# A nanobody against the NusA N-terminal domain

The starting design is a nanobody that rests its CDR2 loop against a helix and a neighbouring strand of its target, a transcription factor NusA N-terminal domain-containing protein from an Actinomycetota bacterium. All structures and outcomes described here come from a predictive model, and real binding may differ.

Target: MKLGSDIKQAIESLALDKGVDVDSMYEALVSAFRSAYMRIPGAAEEARVTLDPDSGEITVYAQELDVDGNVIKEWEPDISDSDLEE

Starting nanobody: QVQLQESGGGLVQAGDSLRLSCAASGRTRGIYLMGWFRQAPGKEREFVAGINAFIVRTHYADFVKGRFTISRDNVKNTVYLQMNSLKPEDTAVYYCAASTGPIGRLTEDDFDYWGQGTQVTVSS

Residues are numbered sequentially along each chain, without an antibody numbering scheme. In CDR2, binder Ile55 lies against target Asp23, Tyr26, Glu27, Leu51 and Pro53, while binder Phe54 and Val56 form backbone hydrogen bonds with target Leu51. Binder Arg57 makes a salt bridge with target Asp23, and binder Tyr32 and Asn52 hydrogen-bond to target Glu27. Farther along, binder Arg29 touches target Leu65, and framework Asn74 touches target Arg48.

Each variant is built on the best design so far and compared with it. Substitutions always refer to the binder.

## CDR2 and the acidic helix

The first variant is Y32D/F54V. Tyr32 hydrogen-bonds to target Glu27, and Phe54 rests on target Val30. It ranks about level with the start, which is kept. Val54 preserves the Val30 contact and the backbone bond, so a ring seems unnecessary there, while Asp32 brings a like charge near Glu27 at no evident net cost.

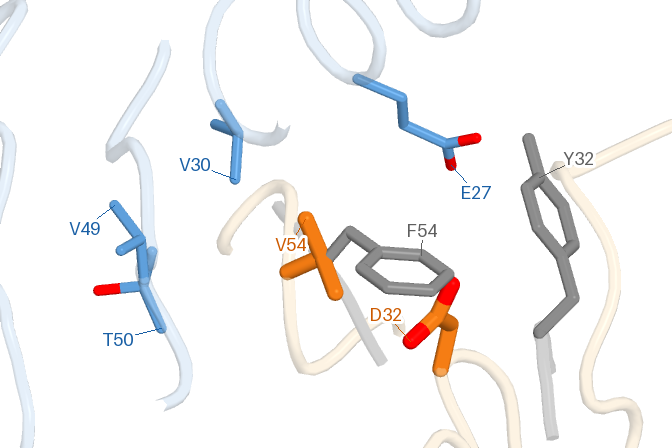
Y32D/F54V near target Glu27 and Val30, with old side chains gray, new ones orange and target residues blue. In every panel, a dashed line is a polar contact in that particular model; some don't hold up in repeat predictions, and the text doesn't count them.

N52R/V56P replaces Asn52, a partner of target Glu27, and Val56, which bonds to target Leu51 and touches Asp52. The variant ranks lower, with no reliable binding pose. Proline lacks an amide hydrogen and may disrupt backbone pairing, and arginine may be too bulky at 52.

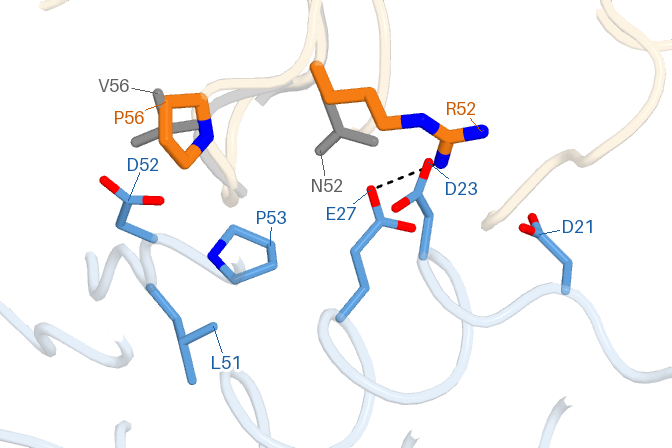
N52R/V56P beside target Glu27, Leu51 and Asp52.

R29M/N52Q/I55R alters the contacts with target Leu65 and Glu27, along with the isoleucine between the target's helix and strand. It ranks lower, and the model cannot place it with confidence. A long, charged residue plausibly fits poorly against target Tyr26 and Leu51, though any of the substitutions could contribute.

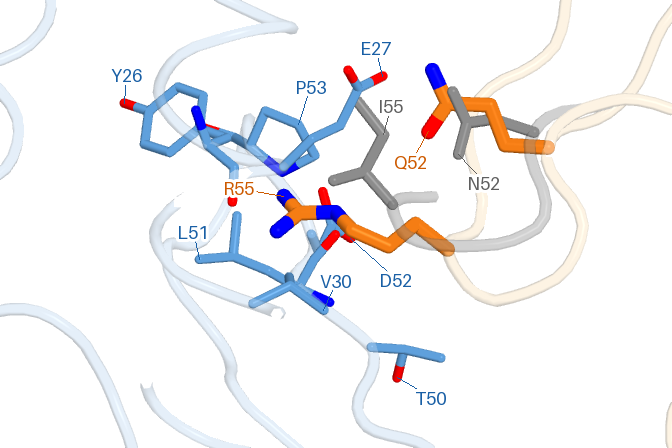
N52Q and I55R, overlaid on the earlier pose, near target Tyr26, Glu27 and Leu51.

N52D/I55A changes the same CDR2 pair, the Glu27 partner and the central isoleucine. A lower rank follows, again without a dependable pose. Aspartate may repel target Glu27, and alanine would leave much of the isoleucine's space empty.

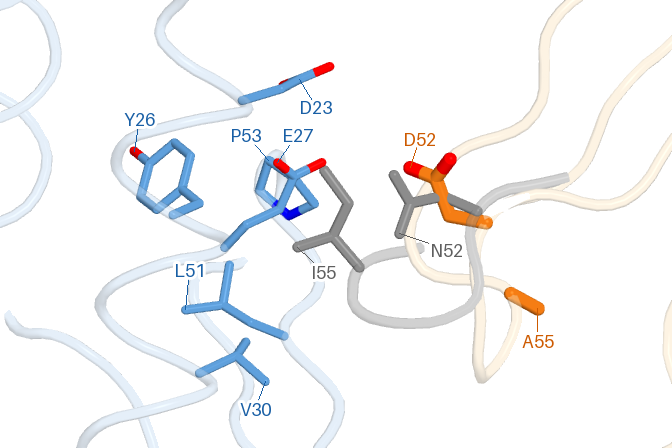
N52D/I55A, overlaid on the earlier pose, near target Tyr26, Glu27 and Pro53.

In N52H/V56Q, the residues facing target Glu27 and Asp52 both grow. This variant also ranks lower and has no trustworthy pose. Crowding at 52 or the loss of a nonpolar side chain at 56 could be responsible.

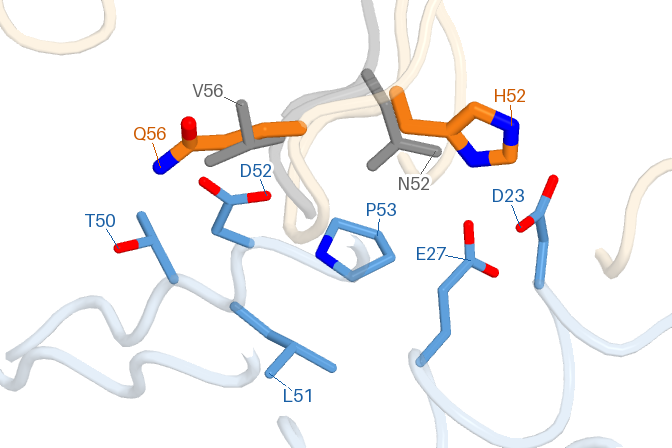
N52H/V56Q beside target Glu27, Leu51 and Asp52.

V56I/R57H substitutes the valine on the target strand and the arginine that pairs with target Asp23 and touches Pro53. It ranks below the start, its placement uncertain. Histidine is shorter and mostly neutral, so it probably cannot sustain the salt bridge.

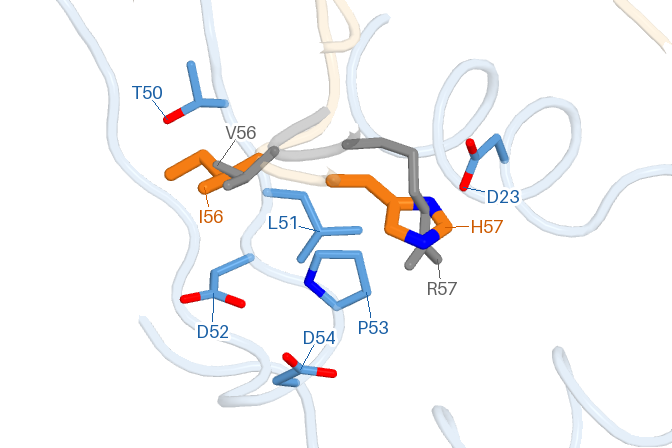
V56I/R57H near target Asp23, Asp52 and Pro53.

I55N/V56N/R57K rewrites the stretch that covers target Tyr26, Leu51 and Pro53 and reaches Asp23. The result ranks lower, and no convincing pose emerges. Lysine keeps the charge, but the asparagines remove nonpolar surface that this patch probably needs.

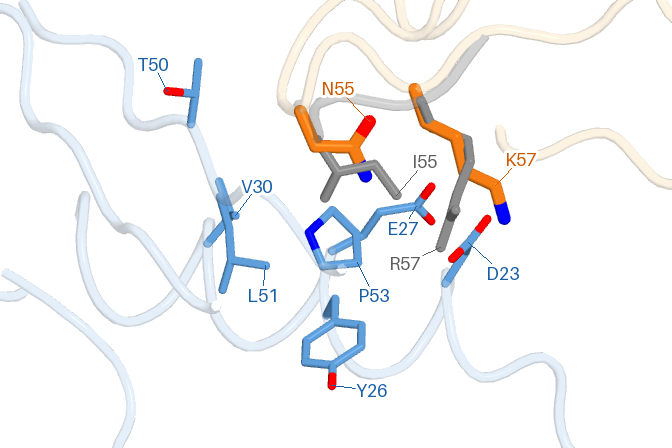
I55N and R57K, overlaid on the earlier pose, near target Asp23, Tyr26 and Pro53.

F54E/V56L replaces Phe54, on target Val30, and Val56, on target Asp52, both backbone partners of Leu51. It ranks higher and becomes the best design so far. Leu56 spreads across target Thr50, Leu51 and Asp52, though without the backbone bond. Glu54 keeps its own backbone bond but leaves Val30, and binder Asn52 releases target Glu27. Broader packing at 56 may outweigh these losses, but neither substitution is tested alone.

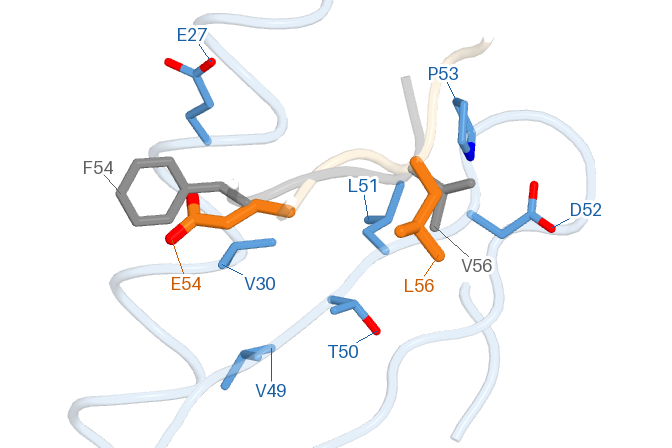
F54E/V56L near target Val30, Thr50, Leu51 and Asp52.

E54Y/L56I revisits those positions, where Glu54 bonds to target Leu51 and Leu56 covers the strand. The variant ranks lower and lacks a reliable pose. Since the similar Phe54 and Val56 support a pose in the start, the contacts offer no clear explanation.

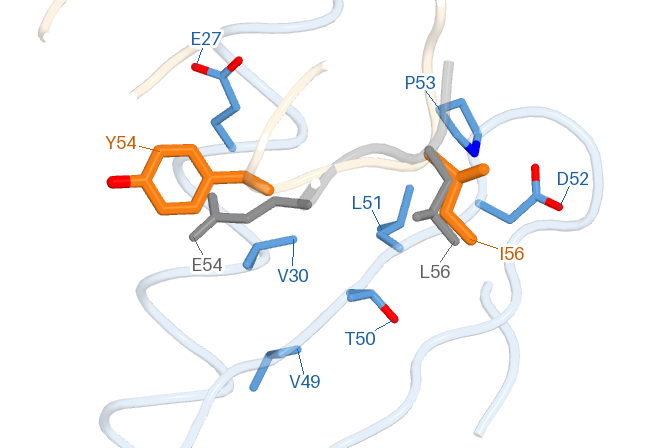
E54Y/L56I near target Val30, Thr50 and Leu51.

## The two loops along the target strands

R29H/I55T involves both CDR1 and CDR2. In the best design so far, Arg29 forms a salt bridge with target Glu46, hydrogen-bonds to Gln63 and the Ala47 backbone, and touches Leu65 and Val71, though it lies near the like-charged Arg34. Ile55 rests on target Tyr26, Glu27 and Pro53. The variant ranks far lower, with no confident placement. A ring may fit poorly at 29, and threonine offers less nonpolar surface at 55.

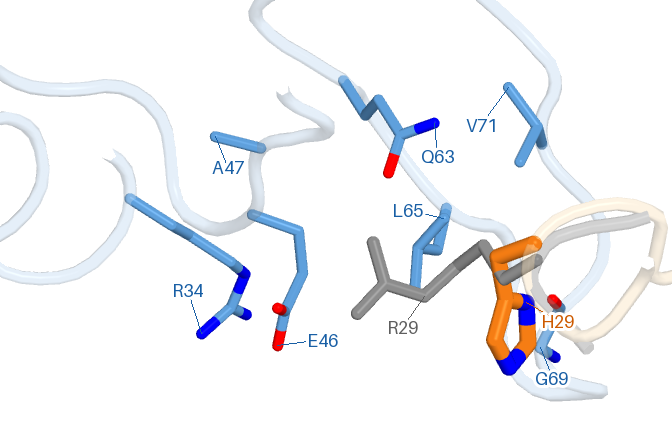
R29H, overlaid on the earlier pose, near target Arg34, Glu46 and Gln63.

R27N/E54L replaces Arg27, which hydrogen-bonds to the backbone of target Asp68, and Glu54, the Leu51 partner. It ranks lower. Leu54 retains the backbone bond, but Asn27 only grazes target Gly69 and Asn70, suggesting that it is too short.

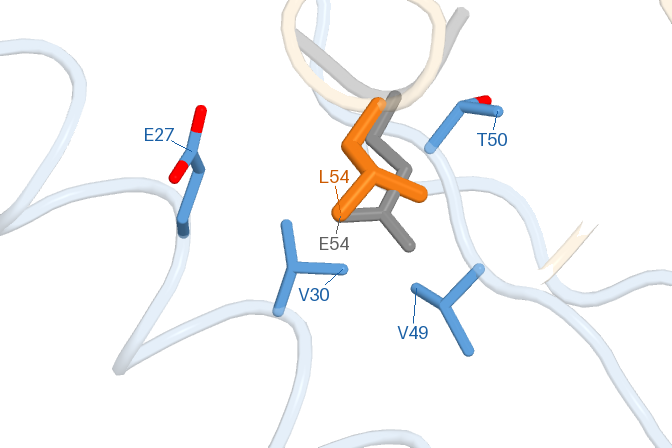
E54L near target Glu27 and Val30.

G26Y/I55L/L56V changes a glycine that brushes target Asn70 and Val71, together with the CDR2 pair on the helix and strand. The rank is lower here too. Tyr26 finds no lasting contact, while Leu55 occupies the isoleucine's patch. Val56 regains the backbone bond to target Leu51 but gives up Thr50, which may account for part of the decline.

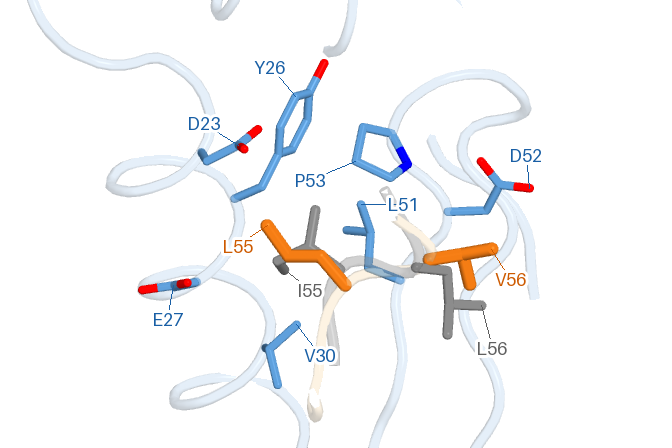
I55L/L56V near target Tyr26, Leu51 and Asp52.

T28Y/I55P substitutes Thr28, in faint contact with target Val71, and Ile55, on target Tyr26, Glu27 and Pro53. It ranks far lower, and its pose is unresolved. Proline probably distorts CDR2 and fills the patch poorly, although the tyrosine's share is unknown.

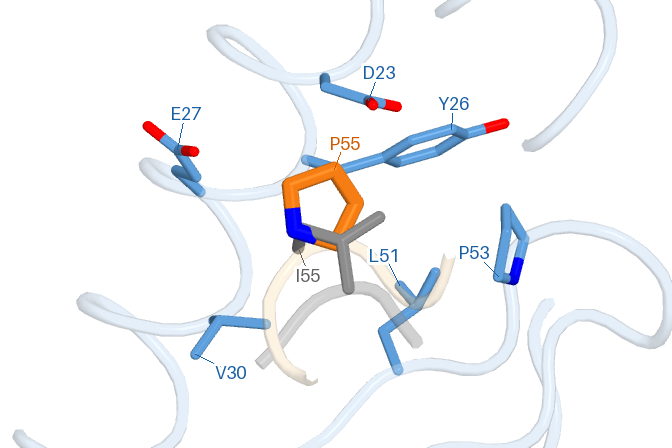
I55P, overlaid on the earlier pose, near target Tyr26, Glu27 and Pro53.

R29Y/Y32N exchanges the residues that bond to target Glu46 and Gln63 on one side and Glu27 on the other. This variant ranks lower, without a dependable pose. Because Asp32 was tolerated earlier, the bulky ring at 29 is the likelier cause.

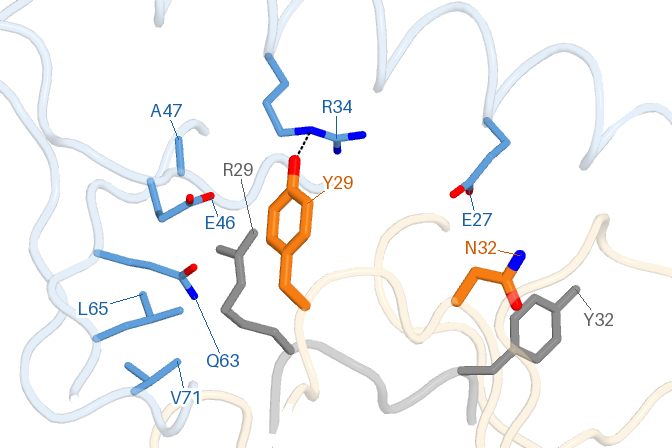
R29Y/Y32N near target Glu27, Glu46 and Gln63.

R27P/L56I alters the link to target Asp68 and the leucine over Thr50, Leu51 and Asp52. It ranks lower. Ile56 keeps that packing and makes the backbone bond to Leu51, whereas Pro27 has no steady partner. The lost CDR1 contact may matter, though every variant with Ile56 has ranked lower.

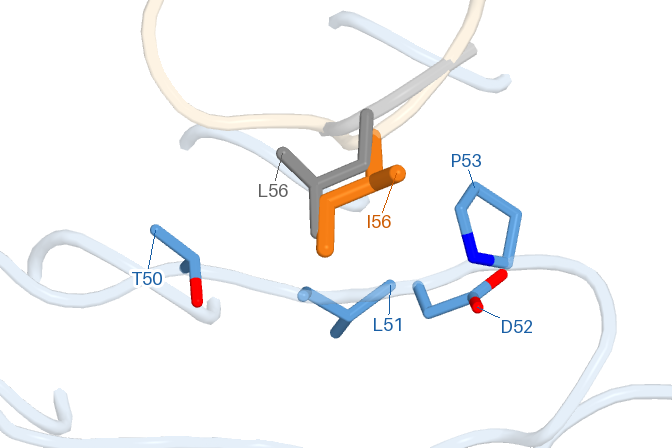
L56I against target Thr50, Leu51 and Asp52.

R29N/G30S replaces Arg29, with its network around target Glu46 and Gln63, and Gly30, which has no steady contact. The variant ranks higher and is carried forward. Asn29 hydrogen-bonds to target Gln63, Ser30 stays free, and binder Gly26 gains a backbone bond with target Val71. The salt bridge is thus dispensable. A compact, neutral residue may relieve repulsion from target Arg34 and let the loop settle, perhaps helped by serine.

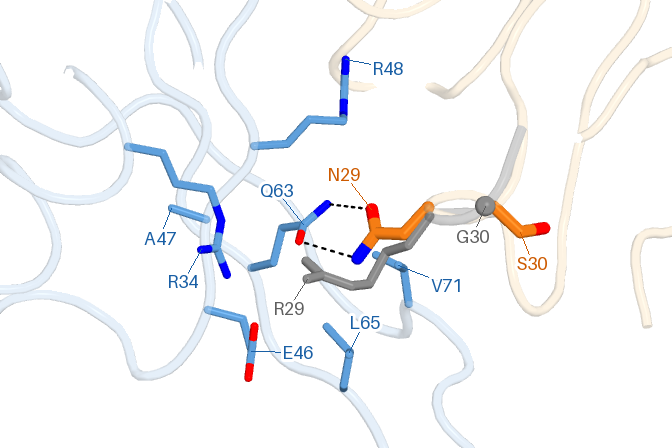
R29N/G30S near target Arg34, Glu46 and Gln63.

I55L/L56Y returns to the isoleucine between target Tyr26 and Pro53 and the leucine on the strand. It ranks far lower. Leu55 keeps the same partners, while Tyr56 bonds to the Leu51 backbone but packs only against Asp52. Binder Glu54 gains target Val30 and binder Arg57 pairs with target Asp54, but binder Arg27 leaves target Gly69. Poorer coverage of the strand may contribute, yet the contacts hardly explain so large a drop.

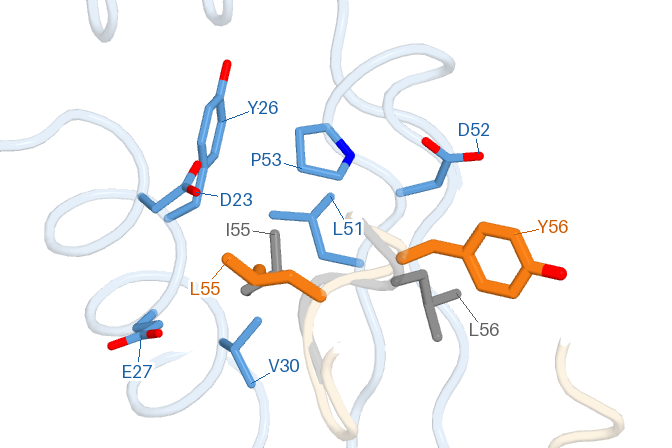
I55L/L56Y near target Tyr26, Leu51 and Asp52.

R27K/D110E changes Arg27, which reaches target Asp68 and Gly69, and Asp110, a CDR3 residue with no steady contact. The rank is essentially unchanged, so neither substitution is kept. Lys27 maintains the bond to the Asp68 backbone, suggesting that either long, basic residue serves, and Glu110 remains uninvolved.

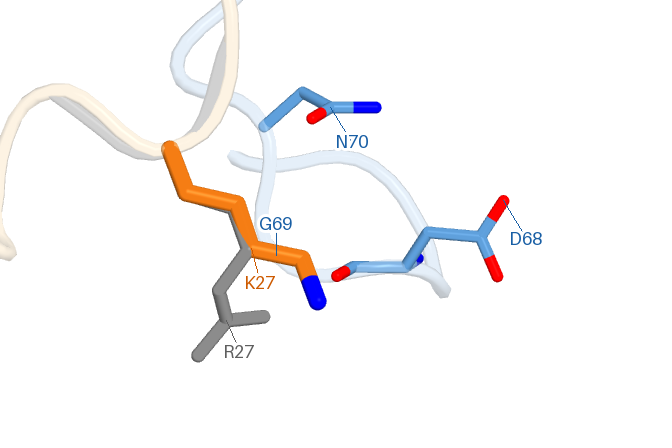
R27K near target Asp68, Gly69 and Asn70.

G26P/N52G/I103P replaces Gly26, the backbone partner of target Val71, plus Asn52 and CDR3 Ile103, neither now in steady contact. It ranks far higher and is adopted. Pro26 rests on target Asn70. Binder Arg27 leaves target Asp68 and Gly69 to pack against Val71 and take over the backbone bond, despite approaching target Arg48. Gly52 and Pro103 make no lasting contacts. The substitutions may favor better-fitting loop shapes, but their contributions cannot be separated.

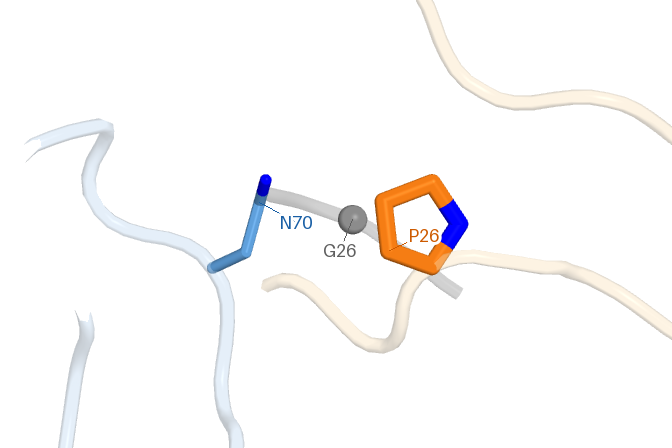
G26P against target Asn70.

## The assembled interface

The best design overall carries G26P/R29N/G30S/N52G/F54E/V56L/I103P. It ranks far higher than the start, and its interface is predicted with confidence.

Final nanobody: QVQLQESGGGLVQAGDSLRLSCAASPRTNSIYLMGWFRQAPGKEREFVAGIGAEILRTHYADFVKGRFTISRDNVKNTVYLQMNSLKPEDTAVYYCAASTGPPGRLTEDDFDYWGQGTQVTVSS

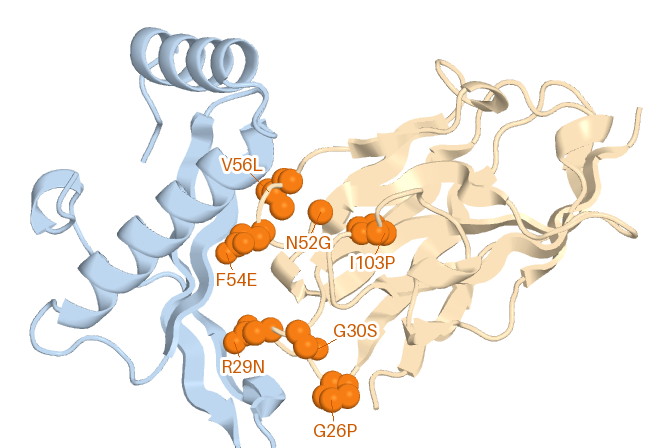
The final complex, with the target pale blue, the binder pale orange and side chains that differ from the start as orange spheres.

## What the target favors

The predictions favor a CDR2 that pairs its backbone with target Leu51, as binder Glu54 and Leu56 do in the final design. Binder Ile55 supplies nonpolar bulk against target Tyr26 and Pro53, Leu56 covers target Thr50 to Asp52, and Arg57 meets target Asp23. Position 54 accepts varied side chains, so its backbone appears to matter most.

In CDR1, the favored arrangement has proline at 26 against target Asn70 and a long, basic residue at 27, where the final arginine pairs its backbone with target Val71 and forms a salt bridge with Glu74. Compact Asn29 bonds to target Gln63, and Tyr32 bonds to Glu27, though the latter seems optional. Framework Asn74 adds hydrogen bonds to target Arg48 and Glu74 and rests on Tyr61.

With the caution that substitutions were always tested in combination, the predictions disfavor small, polar or charged residues at 55, proline at 55 or 56, and polar or aromatic residues at 56. They also argue against bulky or acidic residues at 52, rings at 29, short side chains at 27 and replacing Arg57.